The target is an antitoxin Xre/MbcA/ParS-like toxin-binding domain-containing protein from Paenibacillus.

Target sequence: MRDIYLKEFKPENWANMVQIYQERYAQVDPAIRAKVVESKIPKEIQIVLLPDMGEYLLTWMDRKVPALGNETPLDYLKSEEGTKALKAAILRMPR

Starting nanobody, numbered sequentially along its chain: EVQLVESGGGLVQPGGSLTLSCAASGSTVVKYIMAWYRQAPGKKRELVAGIKINGSTDYMDSVKGRFTISRDNAKNSVYLQMNSLRAEDTAVYYCAARDLFSREYGYWGQGTLVTVSS

The predicted pose of the binder on its target:
């Protein structure tokens, strides 16, 4: 799964998604945002995922995800290529 | 893989109320987008209400203000409170779930019958 996502990753698509989510991210409950800000999750990923997932984002980061080949999002984040692959996978999520 | 079982259907008079329950097993409801669908005889299945992972809800226009979807993570269950019932609400009601990466609901219960008749 990682190689497929990495080949799909386009930085401009990710940057556009981050921009789209800025307003929704700002509207998230500040208490929930504060819990996630202290995490090791990259800020851009927080911006894109927190509005839809809420606090479950913290749990999801350490769960095996079938769409990620039964690896965790934290496993992807261990490398620069894994991080790009994770961003590409996030862009596939239905809105 | 999540398994869903609906309950709470029955016969009710117009203007009455029912609460439908959807008990989940095999996985937690907290990681799914959950919905209630209904299907009347001879009609297409239609989305009634949805609840997203963040807790936000949406409803079809004809049930807004009358129906409320909710989720109880501790009981691993989803509910549909149906008030001010009408004959047009008569249908088999289905609980459905999809994960974040699916465009369609892949997990369905067997349904519970709601009949609204005087």
């Amino acid at each position: 799964m990682r190689d497929i996502y990495l080949k799909e990753f386009k930085p401009e698509n990710w940057a556009n998604m981050v921009q789209i989510y800025q307003e929704r991210y700002a509207q998230v409950d500040p208490a929930i945002r504060a819990k996630v800000v202290e995490s090791k999750i990259p800020k851009e990923i927080q911006i894109v995922l927190l509005p839809d997932m809420g606090e479950y984002l913290l749990t999801w980061m350490d769960r095996k995800v079938p769409a990620l080949g039964n690896e965790t999002p934290l496993d992807y984040l261990k490398s620069e290529e894994g991080t790009k692959a994770l961003k590409a996978a996030i862009l596939r999520m239905p809105r | 893989e999540v398994q869903l079982v609906e309950s709470g259907g029955g016969l009710v008079q117009p203007g009455g109320s029912l609460t439908l329950s959807c008990a989940a097993s095999g996985s937690t409801v907290v990681k799914y987008i959950m919905a209630w669908y209904r299907q009347a005889p001879g009609k297409k299945r239609e989305l009634v209400a949805g609840i997203k992972i963040n807790g936000s809800t949406d409803y079809m226009d004809s049930v807004k203000g009358r129906f409320t979807i909710s989720r109880d993570n501790a009981k691993n269950s989803v509910y549909l409170q149906m008030n001010s019932l009408r004959a047009e609400d008569t249908a088999v009601y289905y609980c459905a779930a999809r994960d974040l990466f699916s465009r369609e609901y892949g997990y369905w219960g067997q349904g519970t019958l709601v009949t609204v008749s005087s």

The structures and binding effects described here are predicted by computation, not measured.

Problem: What does K31→E, in the nanobody's CDR1, do to computed binding?

Solution: It goes up sharply, and this design becomes the parent sequence. Lysine lies against target Y56 but puts a positive charge near target R63. Glutamate keeps the Y56 contact and forms a salt bridge with R63, so relief of charge repulsion probably contributes to the gain.

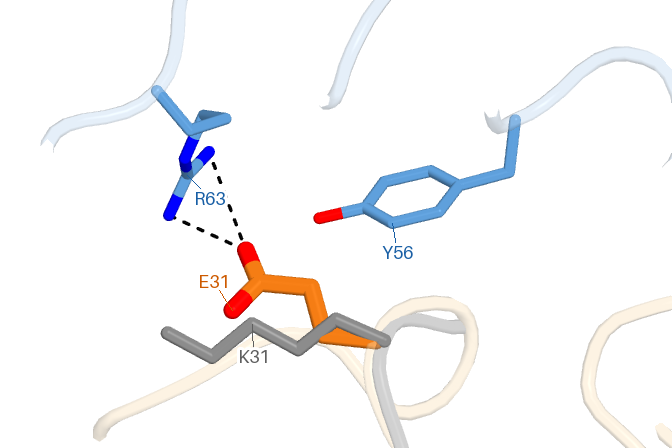
K31→E beside target Y56 and R63, with the old side chain gray, the new one orange and target residues blue. Throughout, dashed lines are the polar contacts of just the one model drawn; only those that persist from model to model count as bonds in the text.

Problem: With E31 in place, how does the CDR2 substitution N54→D fare?

Solution: Computed binding goes down steeply, so the parent sequence stays. Asparagine hydrogen-bonds to the backbone of target P51, pairs backbone to backbone with target D52, and rests against target D52 and M53. The aspartate design cannot be placed reliably, perhaps because its added negative charge repels D52.

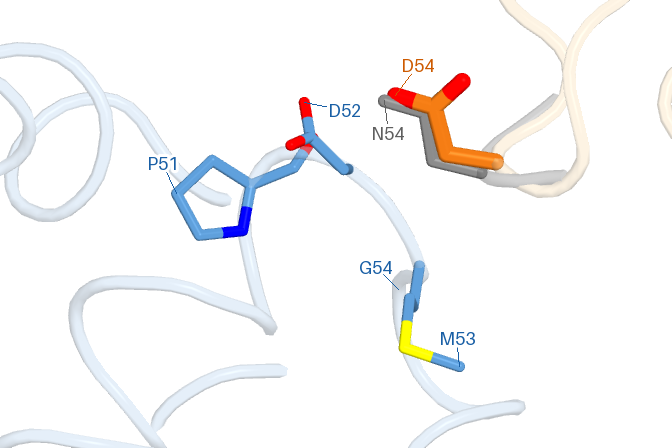
N54→D with target P51, D52, M53 and G54.

Problem: What happens when CDR3 takes L100→N, F101→T and S102→R together?

Solution: Computed binding goes far down, with no dependable placement. In the parent sequence, binder L100 contacts target M53, W60 and M93, while binder F101 nestles among target W60, V65, A67, A89 and M93. Binder S102 only grazes target P94. Polar replacements probably suit this hydrophobic surface poorly, though their effects cannot be separated.

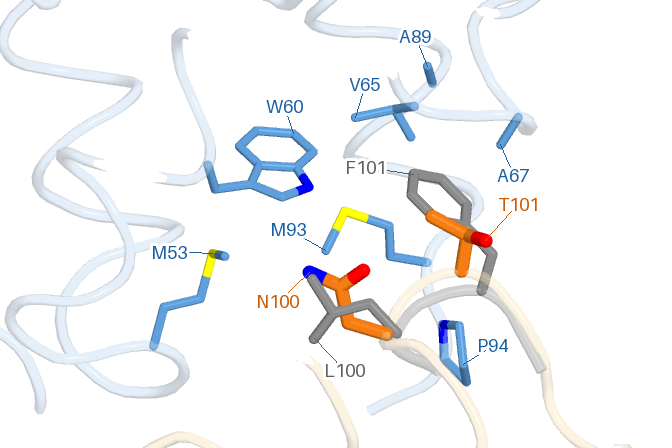
L100→N and F101→T with target M53, W60, V65, A67, A89 and M93.

Problem: Does a design combining E31→R, I53→R and S102→M improve on the parent sequence?

Solution: No, computed binding goes down heavily, and the binding geometry is uncertain. Binder R31 restores a positive charge where glutamate paired with target R63. Binder R53, in CDR2, replaces a hydrophobic side chain lying against target M53 and Y56. Either could hurt, and the methionine may contribute too.

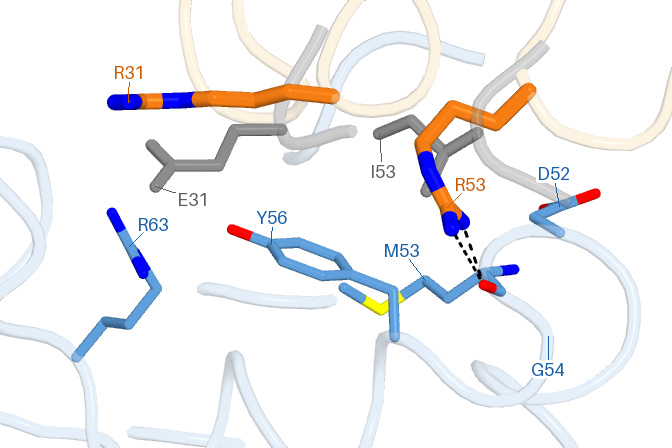
E31→R and I53→R with target D52, M53, G54, Y56 and R63.

Problem: What follows from F101→L alone?

Solution: Computed binding goes down by a wide margin. Leucine still reaches target W60, A67, A89 and M93, losing V65 and adding L68 and I90. Binder R98 takes over the contact with target P94 from binder R103, which now sits near the like-charged target R92. The patch may prefer a broad aromatic ring, and the rearranged loop may carry its own cost.

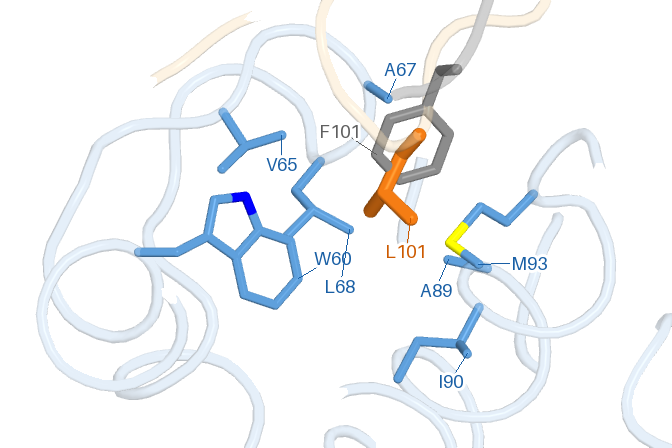
F101→L among target W60, V65, A67, L68, A89, I90 and M93.

Problem: How does the nanobody respond to N54→T, L100→Y and S102→L?

Solution: Its computed binding goes down greatly, and no convincing complex emerges. Threonine may not reproduce asparagine's hydrogen bond to target P51, and tyrosine may crowd the space beside target M53, W60 and M93. Leucine also adds bulk near target P94, so the cause remains unresolved.

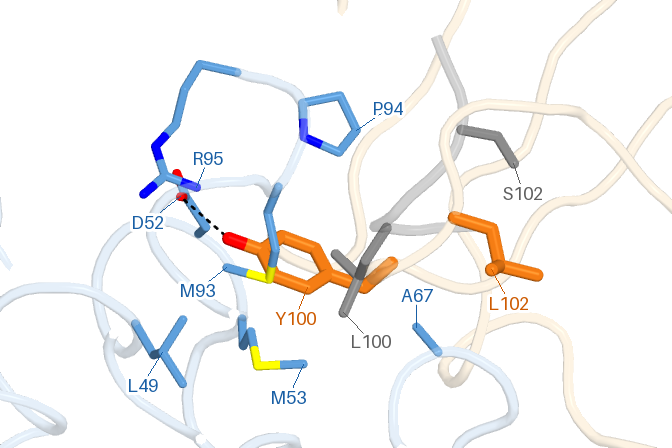
L100→Y and S102→L with target residues including M53, M93 and P94.

Problem: What if E31→G removes that CDR1 side chain altogether?

Solution: Computed binding stays about level, and the parent sequence keeps E31. Glycine gives up the salt bridge to target R63 and only brushes target Y56, while binder N54 loses contact with target M53. This suggests that the earlier gain owes more to removing lysine than to making a salt bridge.

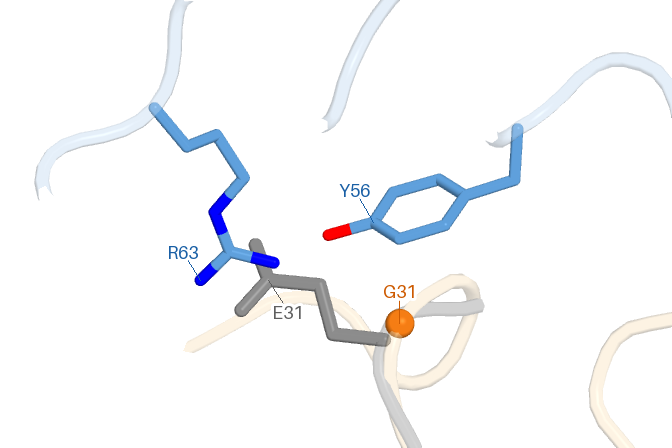
E31→G beside target Y56 and R63.

Problem: What results from combining N54→F, F101→I and S102→L?

Solution: Computed binding goes down steeply, and where the nanobody sits becomes unclear. Phenylalanine's side chain cannot make asparagine's hydrogen bond to target P51 and may be too bulky beside target D52. Isoleucine removes the ring that covers the hydrophobic patch around target W60, and leucine enlarges a side chain near target P94. Any of the three could contribute.

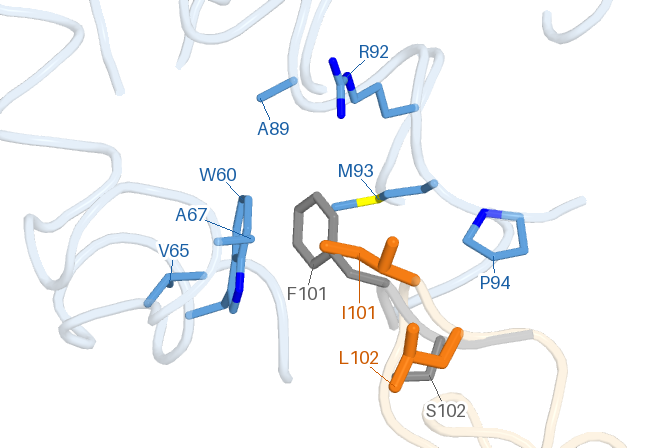
F101→I and S102→L, overlaid on the earlier design's pose, with target W60, V65, A67, A89, R92, M93 and P94.

Problem: Where do E31→I, N54→P and F101→I take computed binding?

Solution: Far down, leaving the nanobody without a trustworthy position. Proline restricts the backbone and has no amide hydrogen, which could disturb the pairing with target D52. The isoleucines remove both the charge facing target R63 and the ring beside target W60, so several losses may add together.

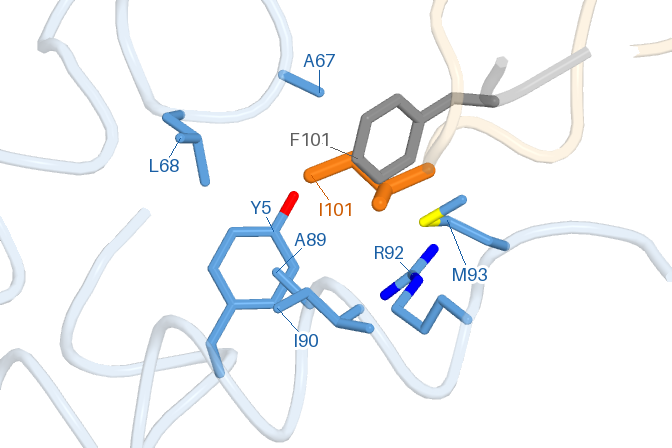
F101→I with target Y5, A67, L68, A89, I90, R92 and M93.

Problem: What is the effect of I53→W, F101→S and S102→D?

Solution: Computed binding goes down markedly, and the new contacts cannot be read with confidence. Serine is probably too small and polar to cover phenylalanine's hydrophobic patch. Tryptophan may also fit poorly against target M53 and Y56, while aspartate adds a charge near target P94.

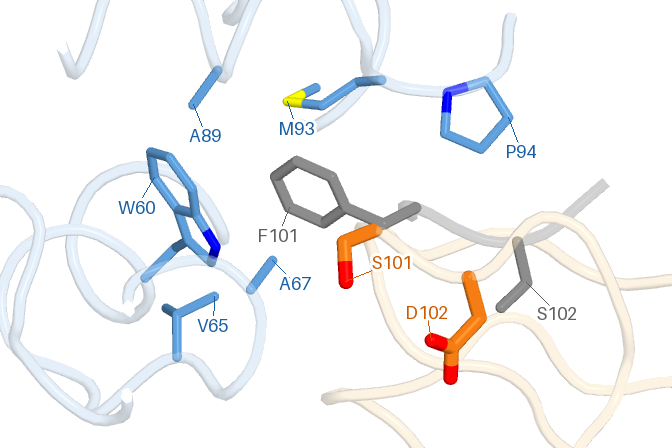
F101→S and S102→D with target W60, V65, A67, A89, M93 and P94.

Problem: How does a CDR3 carrying L100→G, F101→W and S102→R compare with the parent sequence?

Solution: Computed binding goes down a long way, with no settled arrangement. Glycine removes the side chain that meets target M53, W60 and M93 and may loosen the loop. Tryptophan is aromatic but larger than phenylalanine, and with two accompanying substitutions its own fit cannot be judged.

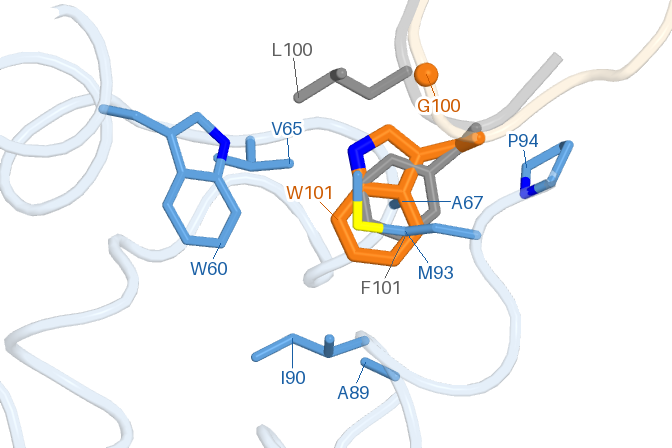
L100→G and F101→W with target W60, V65, A67, A89, I90 and M93.

Problem: What does E31→I do by itself?

Solution: It sends computed binding sharply down. Isoleucine keeps neither the contact with target Y56 nor the salt bridge to target R63, and binder N54 changes how it hydrogen-bonds to the backbone of target D52. Since glycine is tolerated, lost contacts alone do not explain this. A branched hydrophobic side chain may distort the loop.

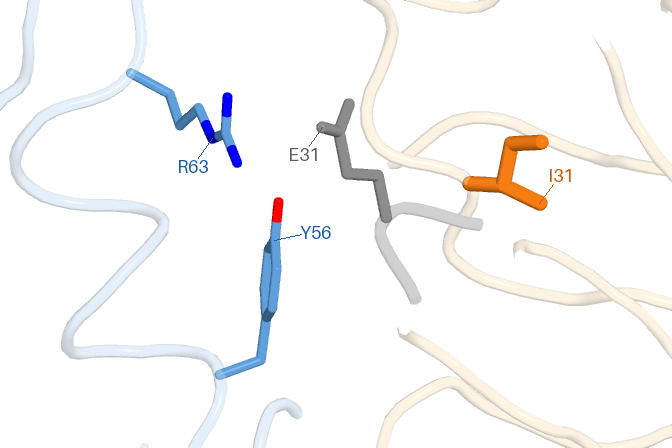
E31→I beside target Y56 and R63.

Problem: And what does F101→I do by itself?

Solution: Computed binding goes down severely, and the complex cannot be modelled reliably. Like leucine, isoleucine is hydrophobic but lacks the flat ring that spans target W60, V65, A67, A89 and M93. Shape appears to matter here as well as hydrophobicity.

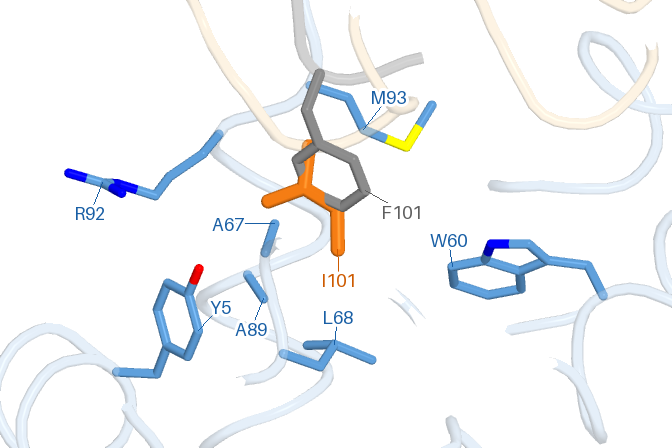
F101→I with target Y5, W60, A67, L68, A89, R92 and M93.

Problem: Which way does N54→G, in CDR2, move computed binding?

Solution: It goes up, and this design becomes the parent sequence, carrying E31 and G54. Glycine keeps the backbone hydrogen bond with target D52 but sheds asparagine's other contacts, and binder R103 leaves target P94. Binder K52 now lies against target D52 and forms a salt bridge with it, despite approaching the positive target R24. Glycine's small size or flexibility may allow this pairing.

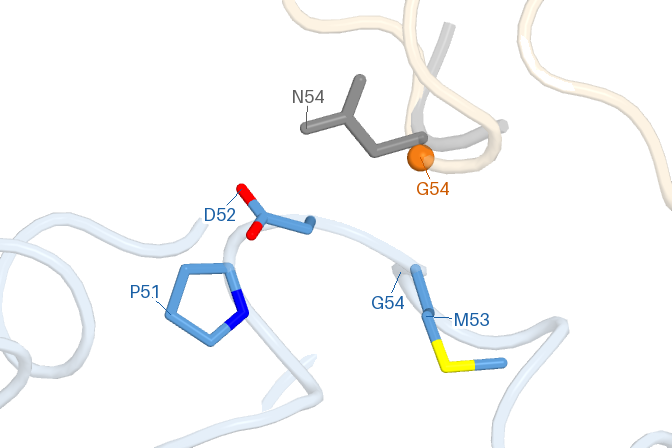
N54→G with target P51, D52, M53 and G54.

Problem: What comes of adding E31→V, I53→D and F101→V to this parent sequence?

Solution: Computed binding goes down drastically, with no clear binding geometry, so none is kept. The valines resemble the branched isoleucines that fare poorly at binder positions 31 and 101. Aspartate puts a charge where binder I53 meets target M53 and Y56. All three are plausible contributors.

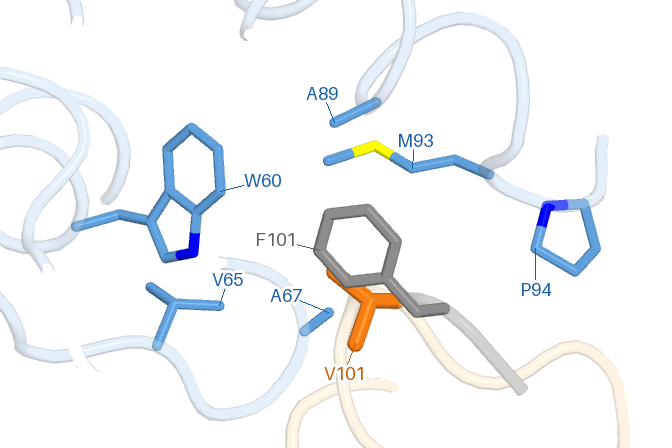
F101→V, overlaid on the earlier design's pose, with target W60, V65, A67, A89, M93 and P94.

Problem: How do S56→G in CDR2 and D99→E and S102→A in CDR3 fare together?

Solution: Computed binding goes up, and all three are kept. Binder position 56 loses a faint contact with target P51, position 99 has no lasting target contact before or after, and position 102 still only skims target P94. These contacts do not explain the gain, and no single substitution can take the credit.

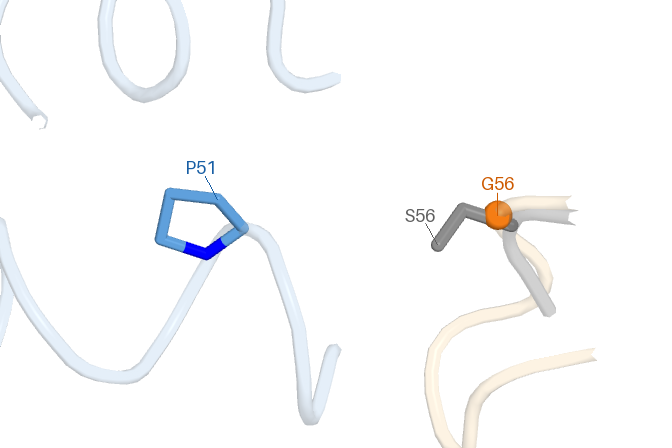
S56→G near target P51.

The best design overall carries K31→E, N54→G, S56→G, D99→E and S102→A. Its computed binding is far above that of the starting nanobody, and its interface is predicted with moderate confidence.

Final sequence: EVQLVESGGGLVQPGGSLTLSCAASGSTVVEYIMAWYRQAPGKKRELVAGIKIGGGTDYMDSVKGRFTISRDNAKNSVYLQMNSLRAEDTAVYYCAARELFAREYGYWGQGTLVTVSS

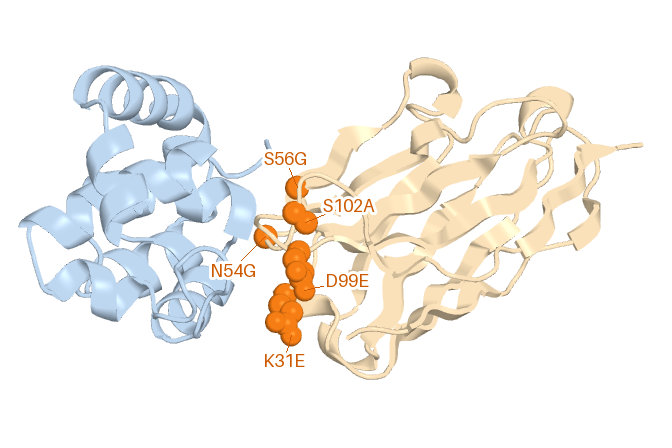
The final complex, with the target pale blue, the binder pale orange and side chains that differ from the start as orange spheres.

The predictions favor a binder that covers the target's hydrophobic surface with L100 and F101. Phenylalanine is the clearest preference, since either leucine or isoleucine in its place sharply lowers computed binding. Binder V30 and I53 add hydrophobic contact with target Y56, and I53 also meets target M53, although V30, I53 and L100 are never varied alone.

At binder position 31, the predictions favor glutamate or glycine over lysine or isoleucine. The salt bridge to target R63 seems dispensable and is absent from the final model, where E31 still rests against target Y56. At binder position 54 they favor glycine, with its backbone bonded to target D52 and binder K52 supplying the opposite charge. They argue against positive charge near target R63, negative charge near target D52, and giving up the aromatic ring at binder position 101.